A binder for this site on a DinB-like domain-containing protein faced a mixed chemical problem. Leucines, valines and prolines offered greasy surface, but they lay among histidines, charged side chains and loops with exposed backbone. Covering the nonpolar parts meant stripping water from polar groups that would then need other partners. All the structures and binding effects here came from a prediction model, with no laboratory measurement behind them.

Target sequence: MPTMEEYLKQPLEQRLLRLERTADDLAGAIHGRSDAALSRRPDARNWAPKEVVCHLRDIEELFMLRFHMMLGTEEPVFLVLGEMPPDPERWGIGGRVGMPLSPDRWAEERQYLRNDAALALAAFRKRREESLVFLRRLSPEQWQRGSLHVTLGRMTFADWAALMAAHDDKHQDQLERALEGRA

Starting binder, a 64-residue minibinder: MMTKKERETVAEAKAIIEELKDNPKIDNFDEKAIKIRRMVEENLPEDKTKELLDELKQVYLKRI

The starting binder leaned its second helix against the target's V150 and T151, while its third helix and tail reached target L152, L163, H167, K170 and H171. Every substitution below was in the binder and was made on the baseline, meaning the best design up to that point.

Trial 1 combined I34T and K62E. In helix 2, I34 had rested on target V150, and in helix 3 the backbone of K62 had hydrogen-bonded to target K170. The pair was predicted to make binding stronger and became the baseline. T34 only grazed target V150 and T151, E62 kept the backbone bond, and binder R37 lost its bond to target T151. An acid probably suited the neighborhood of K170 better than another lysine, though neither substitution was tested alone.

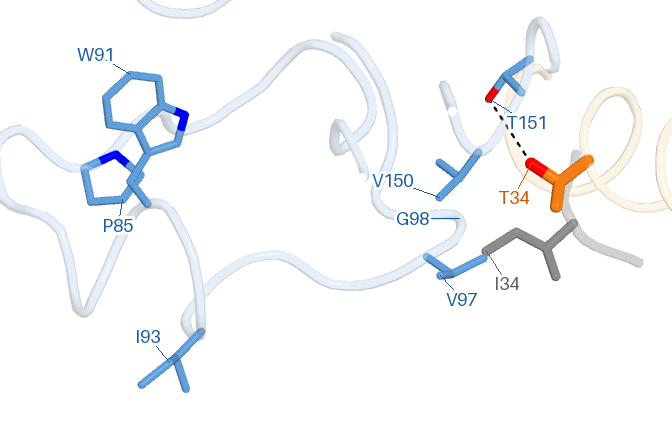
I34T near target V150 and T151, with the old side chain gray, the new one orange and target residues blue. In every panel, a dashed line is a polar contact in that particular model; the text goes by what most predictions agree on, which may be fewer bonds.

Trial 2 made Q58V and L61D in helix 3. Q58 had touched target T3 and bonded to the backbone of M4, while L61 had nestled against target M4, L163 and H167. The variant showed a large predicted affinity loss, and the model could not place it reliably. Pushing a carboxylate into a leucine's greasy seat seemed the likeliest cause, although valine also gave up the glutamine's hydrogen bond.

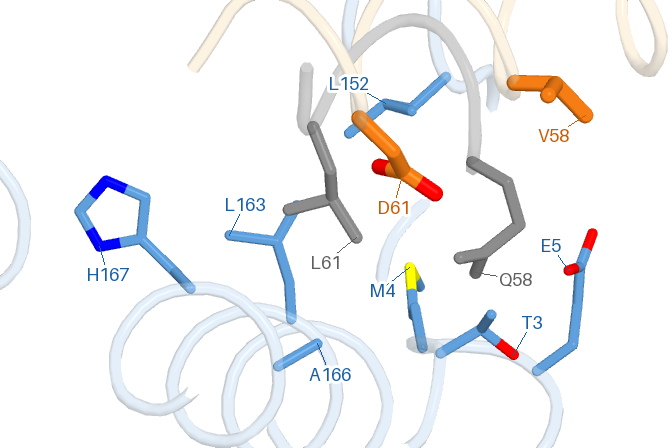
L61D and Q58V with target T3, M4, L163 and H167.

Trial 3 replaced aspartates in helix 2 through D27W and D30I. D27 had brushed target P100, and D30 had contacted target V80 and P100 and bonded to the L101 backbone. With these introduced, binding was expected to weaken sharply. No dependable complex emerged. Isoleucine could not have supplied that side-chain bond, and tryptophan may have been too bulky.

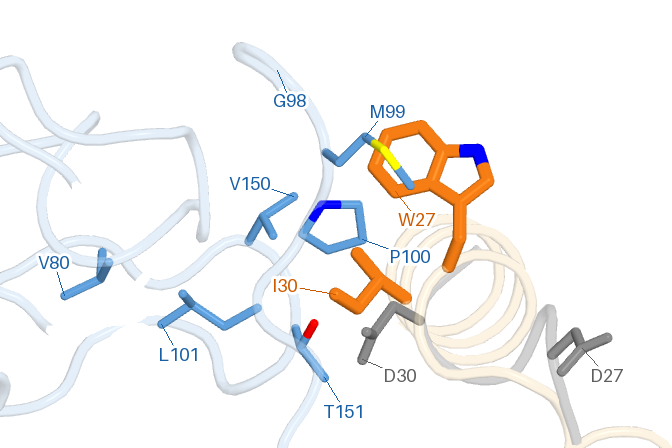
D30I and D27W near target V80, P100 and L101.

Trial 4 brought K25L, D30E and R38F. The loop residue K25 had formed a salt bridge with target D104, D30 had bonded to target L101, and R38 in helix 2 had no regular partner. The set made predicted binding weaker. E30 switched to the backbone of target V80 and L81, F38 met target W91, and binder E42 paired with target R90. These gains apparently did not repay the loss of the D104 and L101 interactions.

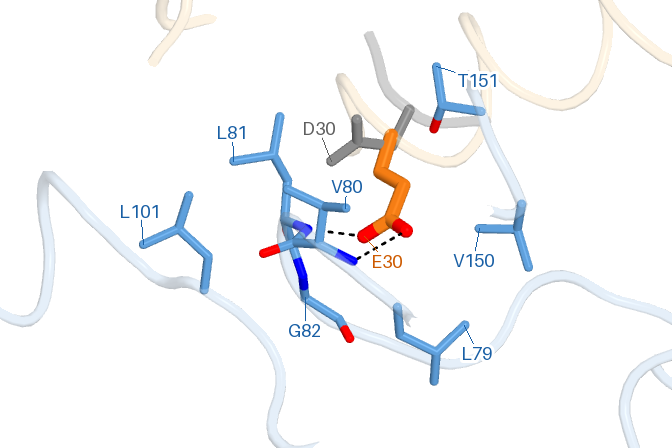
D30E among target V80, L81, L101 and V150.

Trial 5 tried R38N and E62W, where R38 had been unengaged and E62 had held the backbone bond to target K170. The result was a predicted loss of affinity. N38 found no partner, and W62 lay against K170 without the bond. Losing both that bond and a favorable charge may have outweighed the new bonds from binder R37 to the backbone of target T151 and L152.

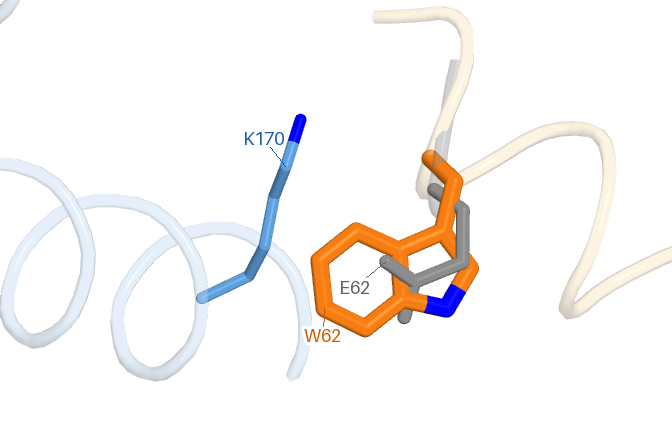
E62W beside target K170.

Trial 6 was A33G alone, removing a helix 2 methyl group that had pressed on target T151. With this change, binding was predicted to improve, and it was carried forward. G33 made only glancing contact with T151. Glycine usually costs helix stability, so the gain suggested that the helix benefited from extra room against this loop.

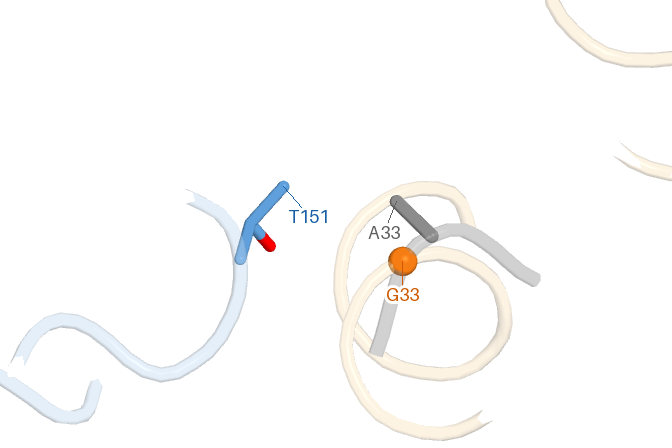
A33G next to target T151.

Trial 7 paired E31I with Q58E. E31 in helix 2 had no lasting contact, and Q58 had engaged target T3 and M4. Together they made modelled binding much weaker. I31 reached target P85 and W91 and E58 kept the glutamine's contacts, but binder D30 lost a bond to target T151, as did binder R63 to the target L101 backbone. Those losses, or a new negative charge near target E5, could have been responsible.

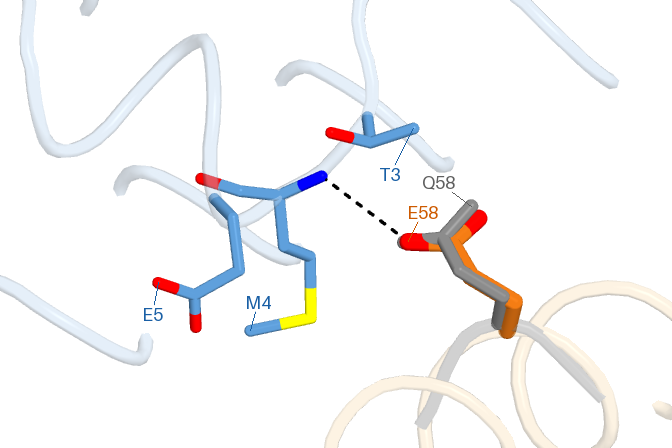
Q58E beside target T3, M4 and E5.

Trial 8 made K25F, R37E, Y60R and I64L. K25 had paired with target D104, R37 had bonded to the backbone of target T151 and L152, Y60 had covered target H149, T151 and L152, and the terminal I64 had sat among target H55, H167 and H171. Predicted affinity fell steeply, leaving no trustworthy arrangement. Blame could not be assigned, but glutamate could not donate hydrogen bonds to backbone carbonyls as arginine does, and R60 put charge where a ring had been.

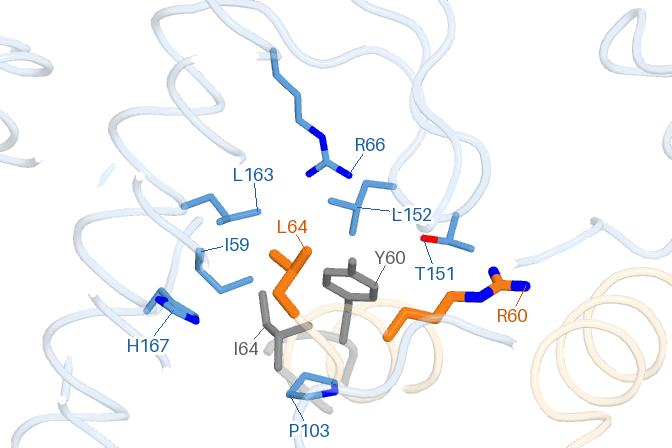
I64L and Y60R with target I59, P103, L152, L163 and H167.

Trial 9 tested K35Y, at a helix 2 position that had stayed clear of the target. With the tyrosine in place, binding was expected to weaken greatly. Y35 made no consistent contact either. Binder Y60 gained contact with target V80 and L163, and binder R63 traded its bond to target L101 for contact with L81. This hinted at a shifted fit but did not explain so large a loss.

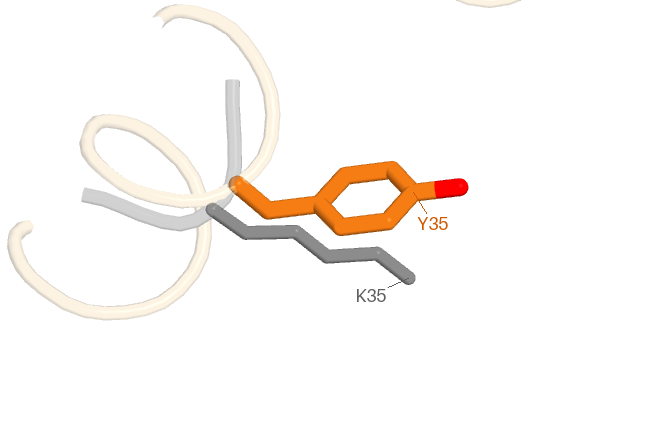
K35Y, with no target residue close enough to draw.

Trial 10 changed helix 2 through D30Y, E31I, K35Y and M39K. D30 had hydrogen-bonded to target T151, and the others had no settled partners. The combination was predicted to make binding stronger and became the baseline. Y30 lay on target V80 and L81 and bonded to the L101 backbone, I31 fitted among target L81, P85, W91 and I93, and Y35 met W91, while K39 stayed free. Binder D27 gained a salt bridge to target R105 as binder K25 lost its own to D104.

E31I and K35Y had both appeared in losing variants, so context mattered. Plausibly the new side chains formed a continuous nonpolar face that seated the helix, something a lone tyrosine at 35 could not do.

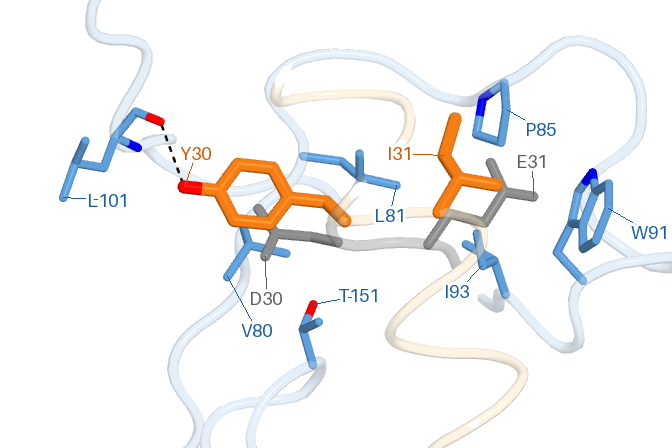
D30Y and E31I with target V80, L81, P85, W91, I93 and L101.

Trial 11 introduced R37H and R63G. R37 had bonded to the backbone of target V150 and lain along T151 and G153, whereas R63 had only skimmed target P103 and K170. The variant suffered a large predicted affinity loss and could not be docked convincingly. Histidine probably lacked arginine's reach, and glycine may also have frayed the end of helix 3.

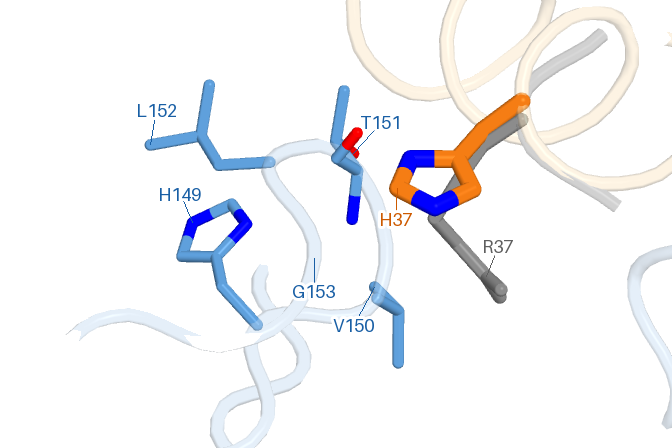
R37H beside target V150, T151, L152 and G153.

Trial 12 was R38M. In this baseline, R38 had come to rest on target G92 and bond to its backbone. With methionine there, binding was predicted to weaken drastically, and the binder's placement became uncertain. A purely nonpolar side chain presumably left this loop edge without a polar partner.

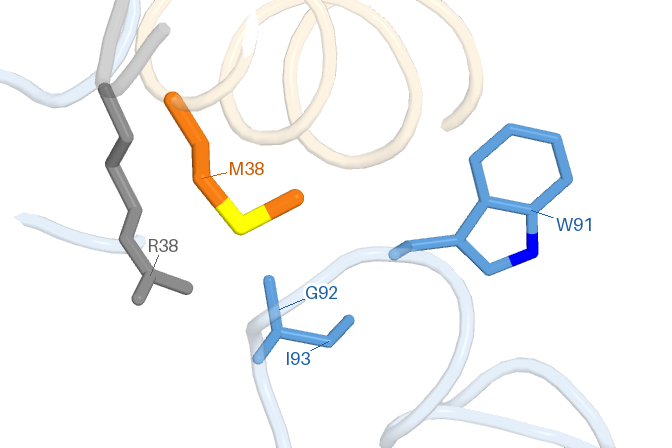
R38M near target W91, G92 and I93.

Trial 13 combined I31Y, L61I and E62A. I31 had filled the patch around target W91, L61 had contacted target L163, A166 and H167, and both L61 and E62 had backbone bonds to target K170. These substitutions made predicted binding weaker. Y31 bonded to the target E83 backbone and kept P85 but left L81, W91 and I93. I61 retained its nonpolar contacts and added target M4 but lost the K170 bond, which A62 kept. Tyrosine may have been a poor shape for the isoleucine's niche.

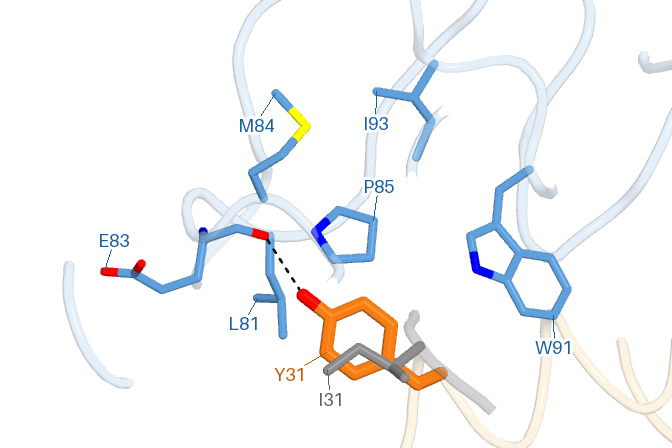
I31Y with target L81, E83, P85, W91 and I93.

Trial 14 made Y35Q, E41P and L56M. Y35 had leaned on target W91, E41 had just reached target G153, and L56 in helix 3 had touched target T151. Predicted affinity dropped heavily, with no credible bound position. A proline in helix 2 could have distorted it, quite apart from the loss of the aromatic contact.

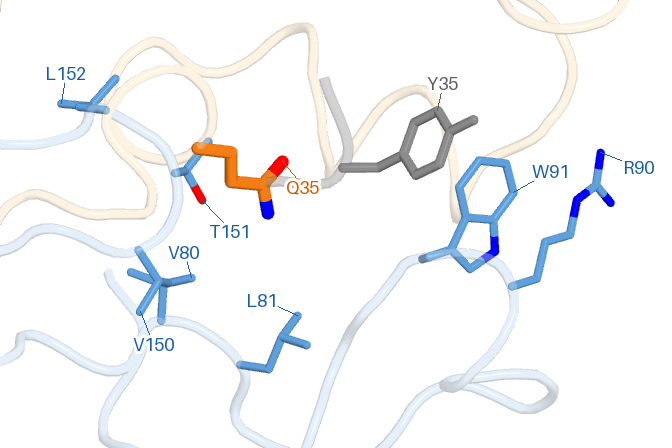
Y35Q overlaid on the baseline pose, with target L81, R90 and W91.

Trial 15 tried R38E and K57R. R38 had held target G92, and K57 in helix 3 had lain against target M4 and M155. With both introduced, binding was expected to stay about the same, so the baseline stood. E38 formed a salt bridge with target R96 and R57 bonded to the backbone of target L152 and R154, while binder Y30, I31 and E62 each shed an interaction. Gains and losses seemed to cancel. Unlike methionine, glutamate had found another polar partner from position 38.

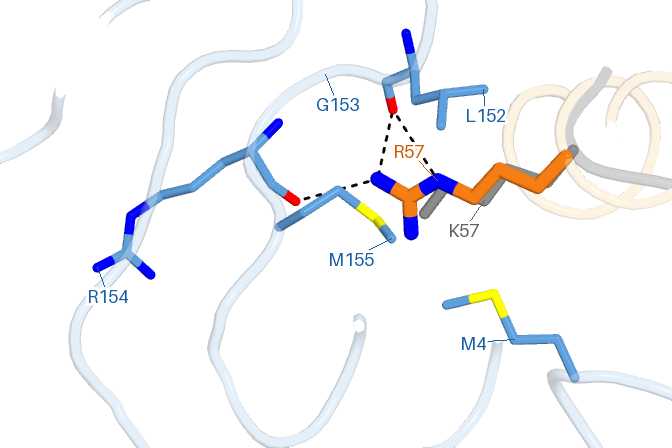
K57R with target M4, L152, R154 and M155.

Trial 16 brought I26V, Y30L and R63E. I26 had touched target S102 and P103, Y30 had bridged target V80, L81 and L101, and R63 had hovered near target P103 and K170. The set made modelled binding far weaker. V26 kept only P103, E63 disengaged, and binder D27 lost its salt bridge to target R105. L30 still covered V80 and L81 but missed the L101 bond, suggesting that tyrosine's hydroxyl had contributed.

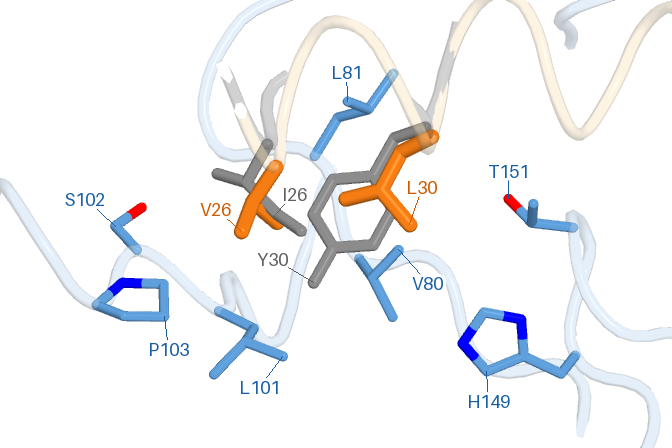
Y30L and I26V with target V80, L81, L101, S102 and P103.

Trial 17 made V10I in helix 1, N23D in the following loop and D47K in helix 3, all at positions without persistent target contact. The variant gave a predicted affinity gain and became the baseline. The new residues stayed off the interface too, so contacts did not explain it. A better-supported binder fold was one possibility.

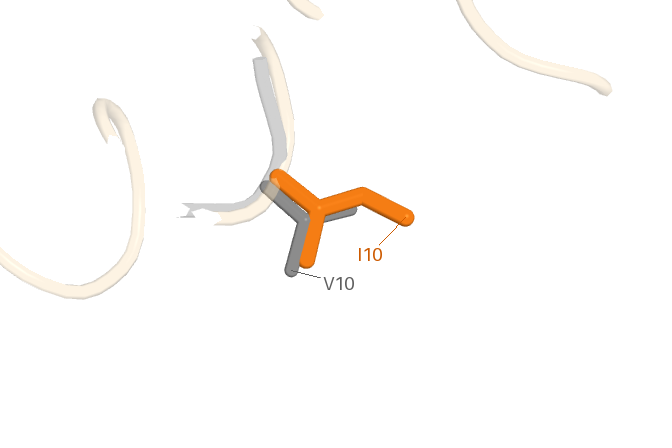
V10I, with no target residue near enough to show.

Trial 18 combined R38F, Y60V and E62N. R38 had bonded to target G92, Y60 had covered target L152 and L163, and E62 had bonded to target K170. With these changes, binding was predicted to weaken severely, and the model settled on no reliable complex. Phenylalanine removed a polar contact and valine probably left a gap, though their shares could not be separated.

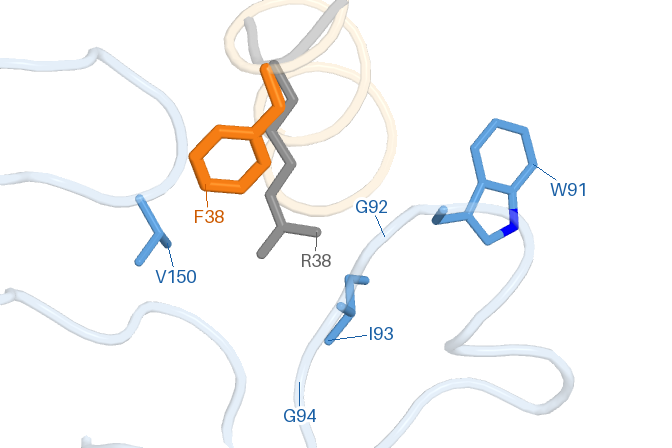
R38F overlaid on the baseline pose, with target W91, G92 and I93.

The best design came from trial 17 and carried V10I, N23D, D30Y, E31I, A33G, I34T, K35Y, M39K, D47K and K62E. It was predicted to bind far better than the starting binder, with a confidently modelled interface.

Final binder: MMTKKERETIAEAKAIIEELKDDPKIDNFYIKGTYIRRKVEENLPEKKTKELLDELKQVYLERI

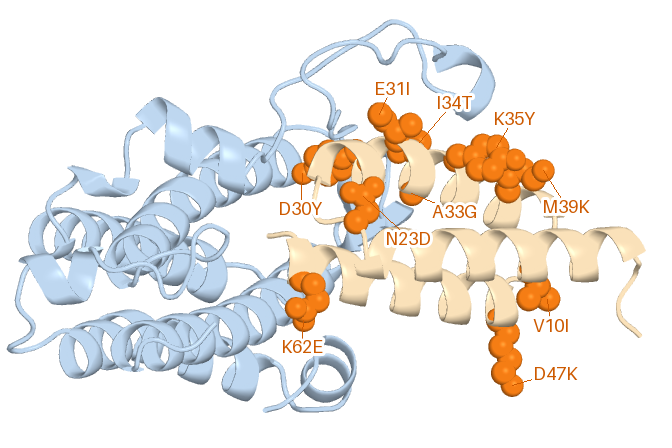
The whole final complex, with the target pale blue, the binder pale orange and side chains that differ from the start as orange spheres.

The predictions favored a binder that covered two nonpolar regions and gripped the loop between them. On helix 2, that meant tyrosine at 30 to cover target V80 and L81 while bonding to L101, isoleucine at 31 for the patch around target W91, and tyrosine at 35 only in that company. Against target V150 to G153, they favored minimal bulk at 33 and arginine at 37, with threonine accepted at 34. Position 38 did best with a charged side chain able to find a polar partner.

At the binder's other end, they favored Y60 and L61 over target L152, L163 and H167, an acid at 62 near target K170, and I64 with its backbone bonded to target H55, H167 and H171. Most of these preferences rested on grouped substitutions. The changes to avoid, by the same predictions, were charge at 60 or 61, shorter side chains at 37 or 60, nonpolar residues at 38, proline within helix 2, and an aromatic added without neighbors to support it.